User: The target is a TfoX N-terminal domain-containing protein from Micrococcales.

Target sequence: MGILEREIRDRAIDSLAEMPRLDVRPIFSGFGFYDDGLLVAAAWDGAFQLRYLEDGHWKYRPVDPATLDDPVALVGLVRERGAQLARDPAARRRR

Starting nanobody, numbered sequentially: EVQLVESGGGLVQPGGSLRLSCAASGYTFSLDIMGWYRQAPGKGREFVAAITRGGKASYADSVKGRFTISRDNSKNTVYLQMNSLRAEDTAVYYCAASEDPFSPDIYWGQGTQVTVSS

A model of the two together, with the target as the first chain:
């Protein structure tokens, strides 16, 4: 795991401190961000990235670096991402 | 469902090389990430290397420059070329795969032993 991904993880944790069910776990080469058990974002490949399901494939899109340090904006994006993913059966964990 | 079968482990002298393979079979629509973890006796399972379907590879710091991961998407097979092996590389190596690079739902192989000893 790279030093940059750990720094991104820590900055995101600070900005998302008001999210009471946020859990952050190392996985493969990065860190997954789970809201109430639902994977919504990752610190990976040099960026904090939001999780999307598009055309049957998982996609990750980076947020702007300035947003990473803006708690109001970041919480809003992460919560909206979680709400959208929670509506899609494919976003759920396998048993 | 998805099954991961590792091969290529064995006993090797320090400085030697091994190539691990892991073939996925069963119900596999999209394994967007495949990779390797390892577990030494008395220790936790640790990340070694991973590669996305698109070919982006990443490595634990302890193996960078010595190990190379690759995959053949047409065979759903991932490879780990291990060079300049050291005693501390001794472990059971587990193939890992997921439909999503960060999903907690990881498929695991049964493991293959790598032993580096003089």
């Amino acid at each position: 795991m790279g030093i940059l991904e750990r720094e991104i993880r820590d900055r995101a944790i600070d900005s998302l401190a008001e999210m009471p069910r946020l859990d952050v776990r190392p996985i493969f080469s990065g860190f997954g961000f789970y809201d109430d058990g639902l994977l919504v974002a990752a610190a990976w490949d040099g960026a904090f990235q939001l999780r999307y399901l598009e055309d049957g494939h998982w996609k990750y899109r980076p947020v702007d670096p300035a947003t990473l340090d803006d708690p109001v904006a970041l919480v809003g994006l992460v919560r909206e991402r979680g709400a959208q993913l929670a509506r899609d059966p494919a976003a759920r964990r396998r048993r | 469902e998805v099954q991961l079968v590792e091969s290529g482990g064995g006993l090797v002298q320090p400085g030697g090389s091994l190539r691990l393979s892991c073939a996925a079979s069963g119900y596999t629509f999209s394994l967007d990430i495949m990779g390797w973890y390892r577990q030494a006796p008395g220790k936790g399972r640790e990340f070694v290397a991973a590669i996305t379907r698109g070919g982006k590879a990443s490595y634990a710091d302890s193996v960078k420059g010595r190990f190379t991961i690759s995959r053949d998407n047409s065979k759903n097979t991932v490879y780990l070329q291990m060079n300049s092996l050291r005693a501390e590389d001794t472990a059971v190596y587990y193939c890992a795969a997921s439909e999503d690079p960060f999903s907690p739902d990881i498929y695991w192989g049964q493991g293959t032993q790598v032993t580096v000893s003089s």

All structures, and all verdicts on whether binding rises, falls or holds, are computed rather than measured. What does F102A do to the binder?

Advisor: Predicted affinity is lower. In CDR3, F102 lies against target I27, G30, L39, A42, W44 and Y60, while its backbone hydrogen-bonds to target Y34. Alanine would presumably leave this largely hydrophobic patch unfilled, though the candidate has no reliable modelled placement. The starting design remains the template, the base for further edits.

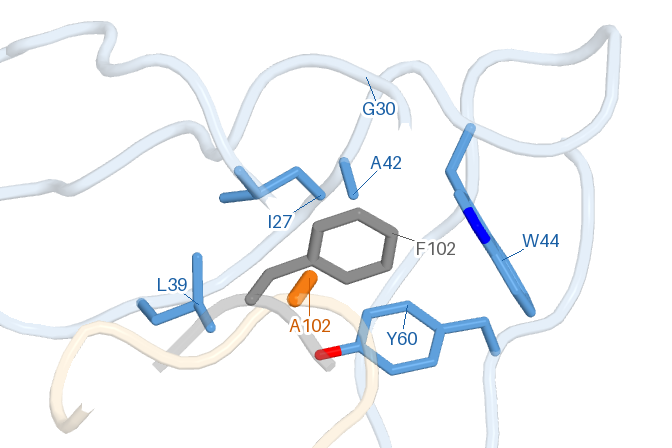
F102A with target I27, G30, L39, A42, W44 and Y60, showing the old side chain in gray, the new in orange and target residues in blue. Each close-up shows one of several predicted models, with close polar atoms joined by dashes; the text counts only contacts that most of the models share.

User: What about S58N in CDR2?

Advisor: It performs about the same in silico. Serine hydrogen-bonds to target S29, and asparagine keeps that bond while also resting against the residue. Either small polar side chain seems adequate, and the template keeps serine.

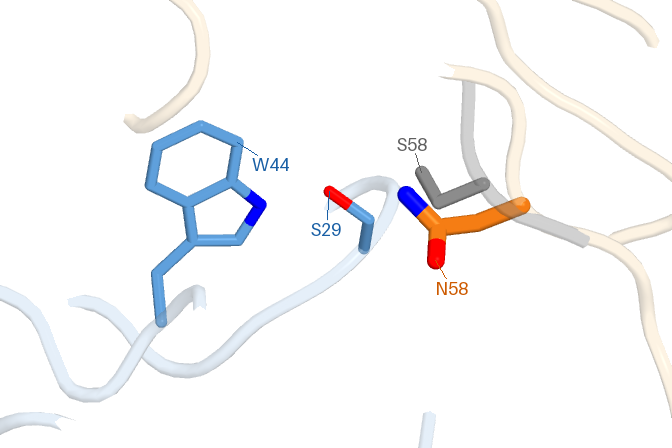
S58N beside target S29 and W44.

User: How does S58Q+E99L fare?

Advisor: This candidate underperforms in silico. In the template, S58 bonds to target S29, and E99 only grazes target W58 and R94. The new complex is too uncertain to show what replaces those contacts, and the loss could come from either edit or both. Neither is kept.

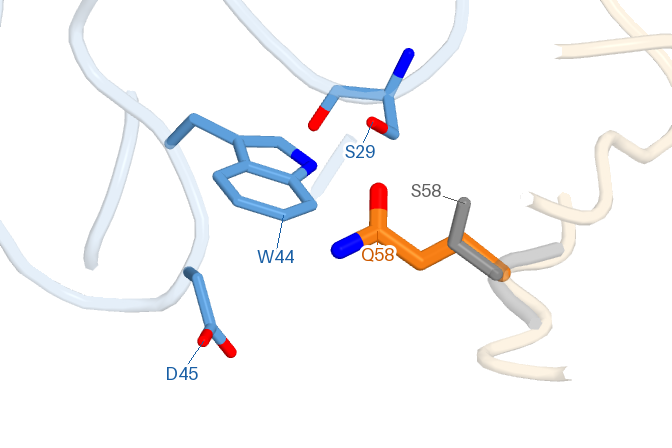
S58Q with target S29, W44 and D45.

User: And S103L?

Advisor: Predicted affinity drops, so serine stays. Binder S103 sits at the fringe of target I27, Y34 and L39. Leucine might seem suited to such nonpolar neighbours, but no dependable arrangement emerges for it, and the contacts leave the result unexplained.

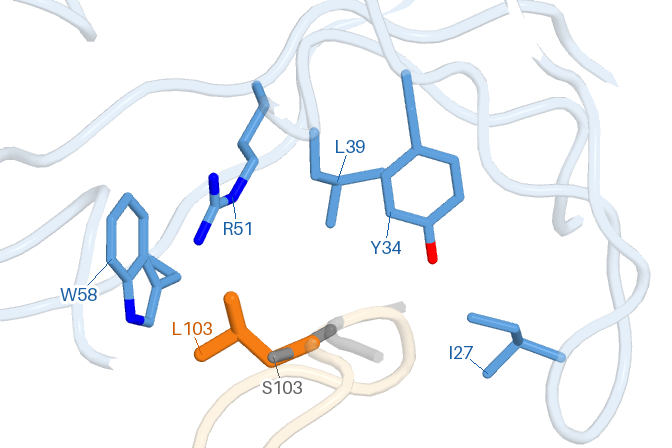
S103L among target I27, Y34, L39, R51 and W58.

User: What happens with D105E?

Advisor: It underperforms the template in silico and is set aside. Binder D105 leans on target R94, whereas the glutamate's contacts cannot be assigned with confidence. Since the charge is unchanged, side-chain length may be what matters.

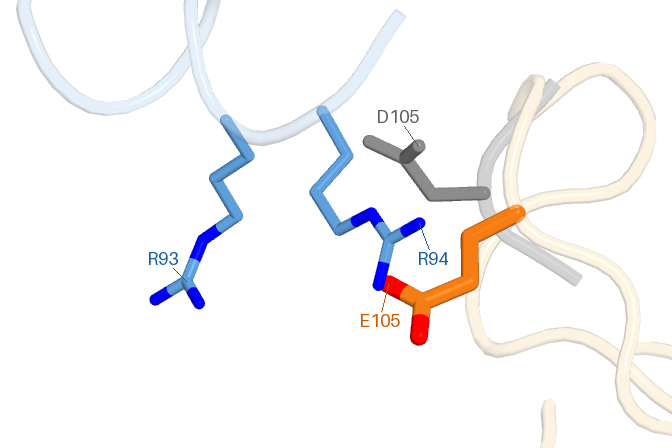
D105E near target R93 and R94.

User: What does P104D do?

Advisor: Predicted affinity is higher. Proline simply rests against target Y34. Aspartate forms salt bridges with target R25 and R93, and hydrogen-bonds to Y34 through both backbone and side chain. The gain plausibly comes from placing an acid between arginines and freeing a backbone NH, which proline lacks. Elsewhere, binder D32 gains a hydrogen bond to target H57, and binder F102 loses touch with target L39. This candidate becomes the template.

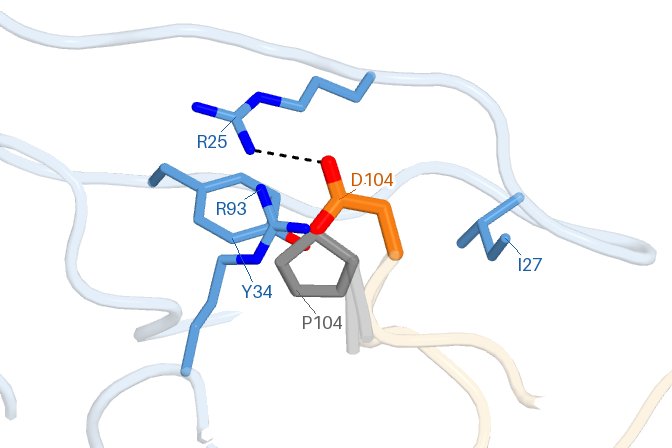
P104D with target R25, I27, Y34 and R93.

User: How does D100E compare with that template?

Advisor: Predicted affinity is essentially unchanged. Both acids form a salt bridge with target R51, lie against W58 and Y60, and hydrogen-bond to Y60. Binder S30 and D32 lose their bonds to target H57, and binder F102 its contact with target I27, at no evident net cost. The template keeps D100.

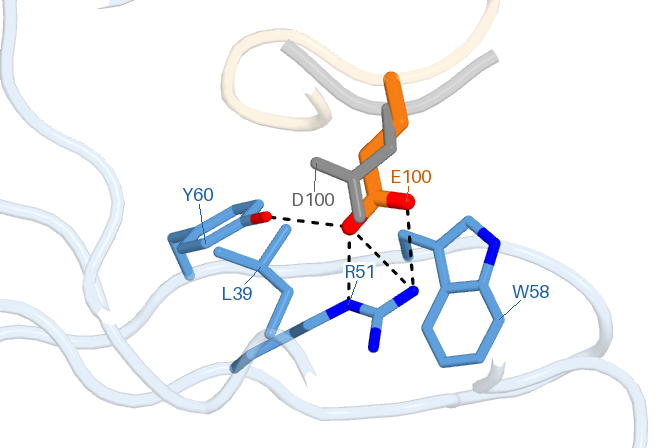
D100E beside target L39, R51, W58 and Y60.

User: What about I106Y?

Advisor: The candidate underperforms in silico. Isoleucine touches target I27 and F28, and its backbone bonds to target R95; tyrosine retains only the F28 contact. Hydrogen bonds also vanish from binder D32, Y37 and F102 to target H57, F28 and Y34, respectively. The larger ring may shift the surrounding interface, and I106 stays.

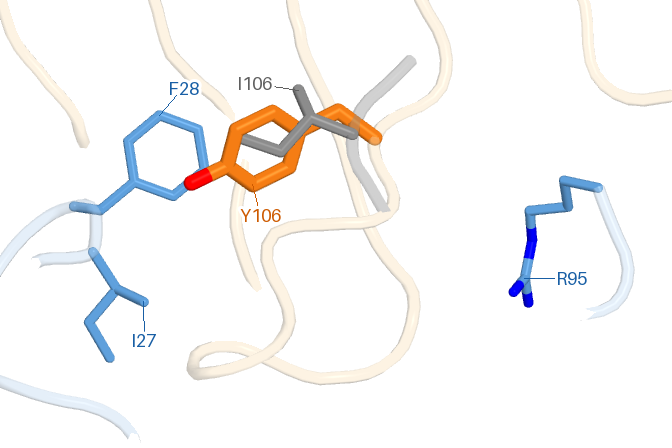
I106Y with target I27, F28 and R95.

User: And A50K in CDR2?

Advisor: Predicted affinity is far lower, and the edit is dropped. Binder A50 joins I33, Y37, F47, A96 and I106 in surrounding target F28. A long, charged lysine probably fits poorly in that hydrophobic pocket, although there is no trustworthy structure to confirm it.

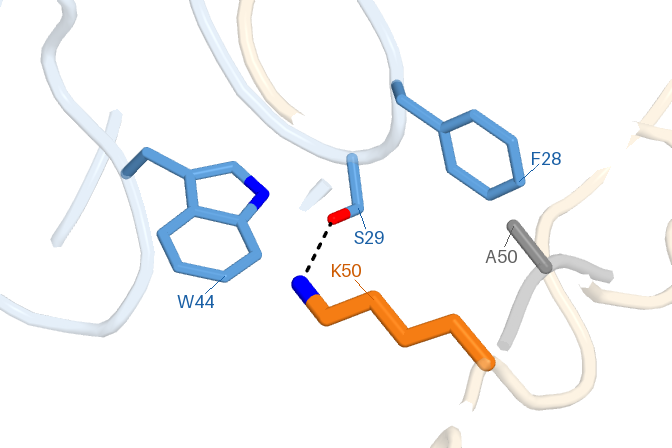
A50K near target F28, S29 and W44.

User: What comes of K56M+D100Y?

Advisor: It underperforms by a wide margin in silico. In the template, K56 lies against target W44 and pairs with target D45, while D100 pairs with target R51 and bonds to Y60. Neutral replacements cannot form either salt bridge, a likely reason for the loss. Their actual contacts are uncertain, and the two effects cannot be separated. The template stands.

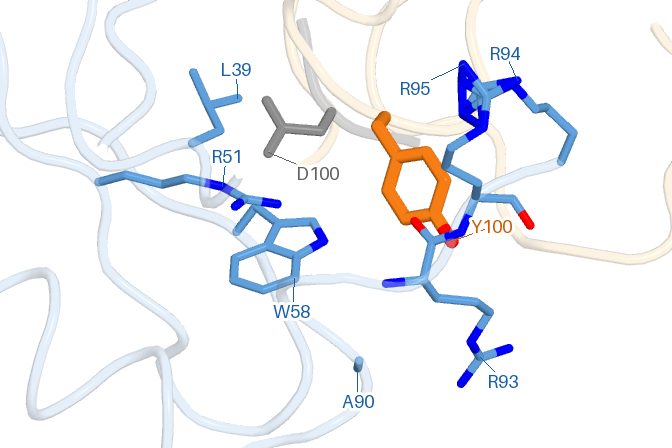
D100Y with target L39, R51, W58, A90, R93, R94 and R95.

User: How about D105E+I106W?

Advisor: The pair lowers predicted affinity and is not kept. Binder D105 now forms salt bridges with target R94 and R95 and bonds to the R94 backbone, while binder I106 contacts target I27, F28 and R95. The candidate cannot be placed reliably. D105E alone and an aromatic at 106 have each fared poorly already, so either edit could contribute.

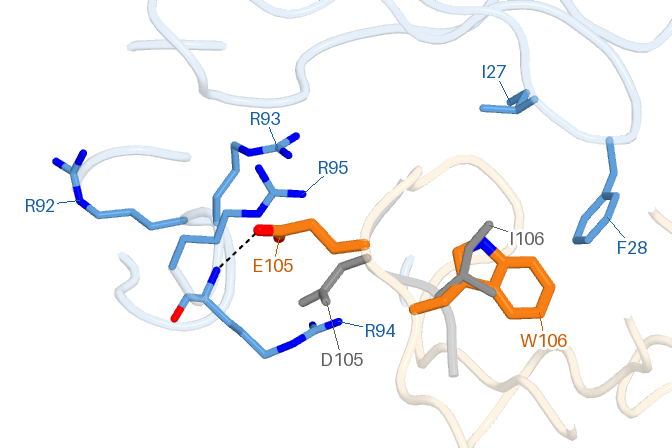
D105E+I106W among target I27, F28, R92, R93, R94 and R95.

User: What does F29S+S30R do in CDR1?

Advisor: It outperforms the template in silico. Beforehand, binder F29 has no steady target contact and binder S30 hydrogen-bonds to target H57. Afterwards, the new serine only brushes H57, and the arginine skims target G56 and H57. Binder F102 and I106 also lose contact with target I27, and binder D104 loses its side-chain bond to target Y34. These contacts do not explain the gain, and neither edit can be credited alone. Both join P104D in the template.

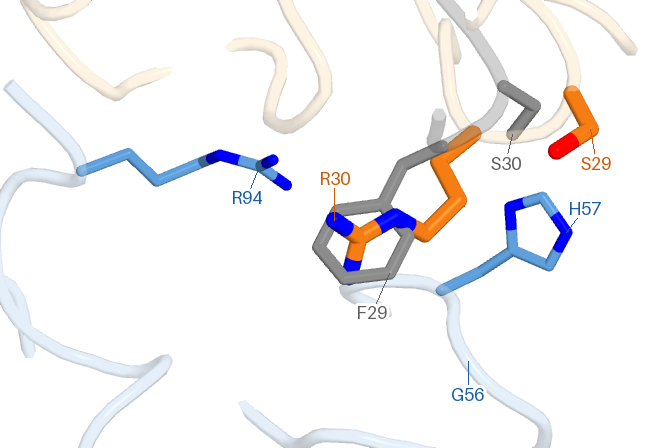
F29S+S30R near target G56, H57 and R94.

User: What does D100E do on this template?

Advisor: Here predicted affinity is higher, and the edit is carried forward. Glutamate makes the same contacts as aspartate with target R51, W58 and Y60. The differences lie elsewhere: binder D32 now meets target W58, and binder R30 settles against target R93 despite their like charges. The longer acid may let the altered CDR1 sit differently. Given its earlier neutral result, the benefit appears to depend on the surrounding sequence.

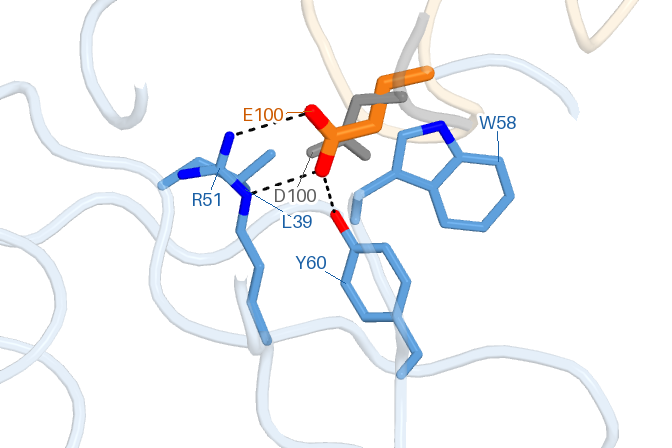
D100E with target L39, R51, W58 and Y60.

User: And R30Y?

Advisor: That candidate underperforms in silico, so R30 stays. Tyrosine rests on target H57 instead of R93, removing the close pairing of positive charges. However, binder D32, E99 and P101 all lose contacts with target W58, which may outweigh any relief from repulsion.

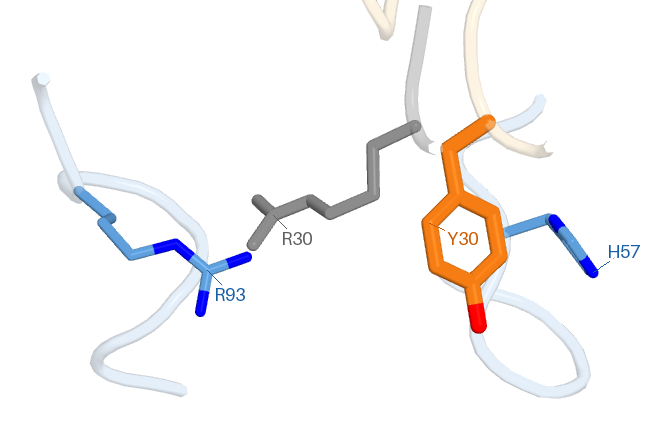
R30Y beside target H57 and R93.

User: How does S103Y do?

Advisor: Predicted affinity is lower. Where serine makes only glancing contacts, tyrosine lies along target R93 and R94 and hydrogen-bonds to the backbone of R92, R93 and R94. Yet binder D104 loses a salt bridge it has with R94 in this template, and binder D105 and I106 lose hydrogen bonds to target R95. The ring seems to gain contacts at its neighbours' expense. Leucine also fares poorly here, suggesting that a small residue suits the position, and serine is retained.

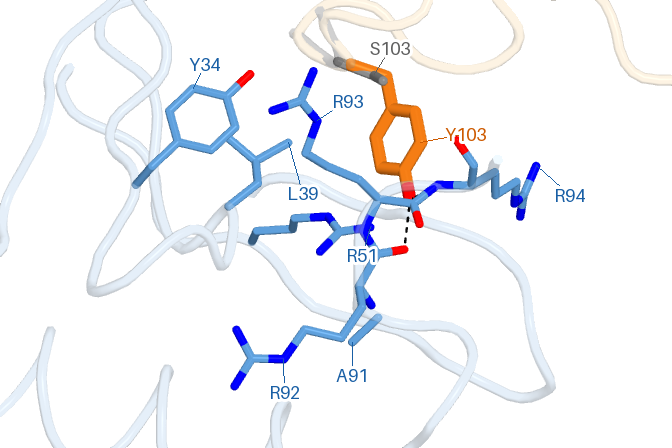
S103Y with target Y34, L39, R51, A91, R92, R93 and R94.

User: What about D104W?

Advisor: It falls far below the template in silico and is discarded. Tryptophan keeps the backbone bond to target Y34 and lies against R25, Y34 and R93, but gives up aspartate's salt bridges with target R25 and R94. Binder R30 and D32 also part from target R93 and W58, respectively. Together with the proline comparison, this suggests that negative charge matters more here than bulk.

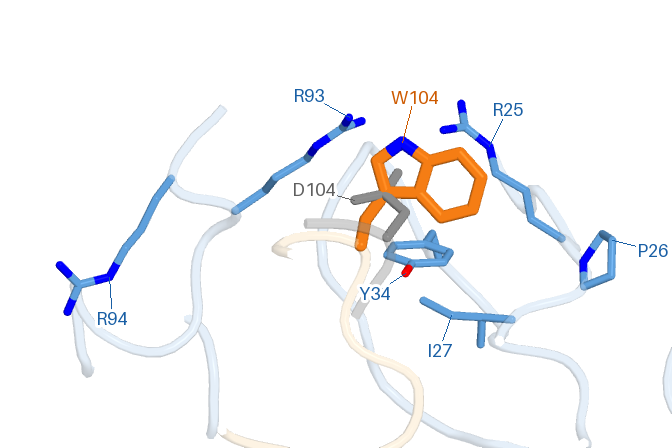
D104W among target R25, P26, I27, Y34, R93 and R94.

User: Which design comes out best overall?

Advisor: The one carrying F29S+S30R+D100E+P104D. It far outperforms the starting nanobody in silico, and its interface is predicted with moderate confidence.

Final sequence: EVQLVESGGGLVQPGGSLRLSCAASGYTSRLDIMGWYRQAPGKGREFVAAITRGGKASYADSVKGRFTISRDNSKNTVYLQMNSLRAEDTAVYYCAASEEPFSDDIYWGQGTQVTVSS

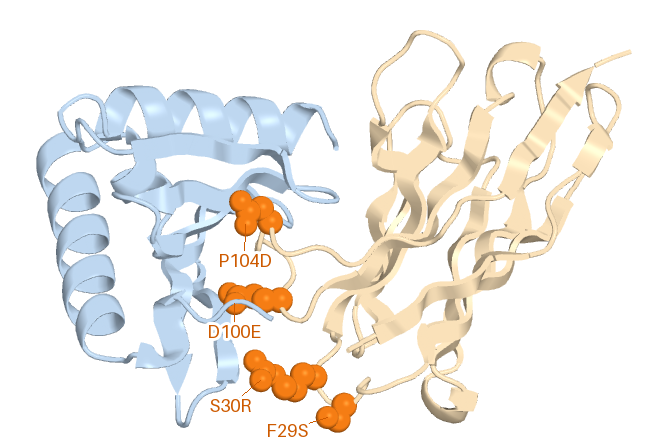
The whole final complex, with the target in pale blue, the binder in pale orange and side chains that differ from the start as orange spheres.

User: What does this target want from a binder?

Advisor: The predictions favor two hydrophobic anchors. Target F28 sits among binder I33, Y37, F47, A50, A96, S98 and I106, where a small residue at 50 and an aliphatic one at 106 seem to fit. In return, binder F102 lays a large ring against target G30, L39, A42, W44 and Y60.

Around these anchors, they favor complementary charges: binder E100 with target R51, binder D104 with target R25 and R94, and binder D105 with target R94 and R95. Binder K56 pairs with target D45 and binder D61 with target R6, though neither contribution is isolated. On the binder, position 58 accepts serine or asparagine, and S29 with R30 is favored as a pair, for unclear reasons.

The predictions argue against shrinking binder F102 to alanine, placing lysine at 50, lengthening D105, replacing R30 with tyrosine, removing the charges at 56 and 100 together, or adding bulk at 103, 104 or 106, even where a larger side chain makes new contacts of its own.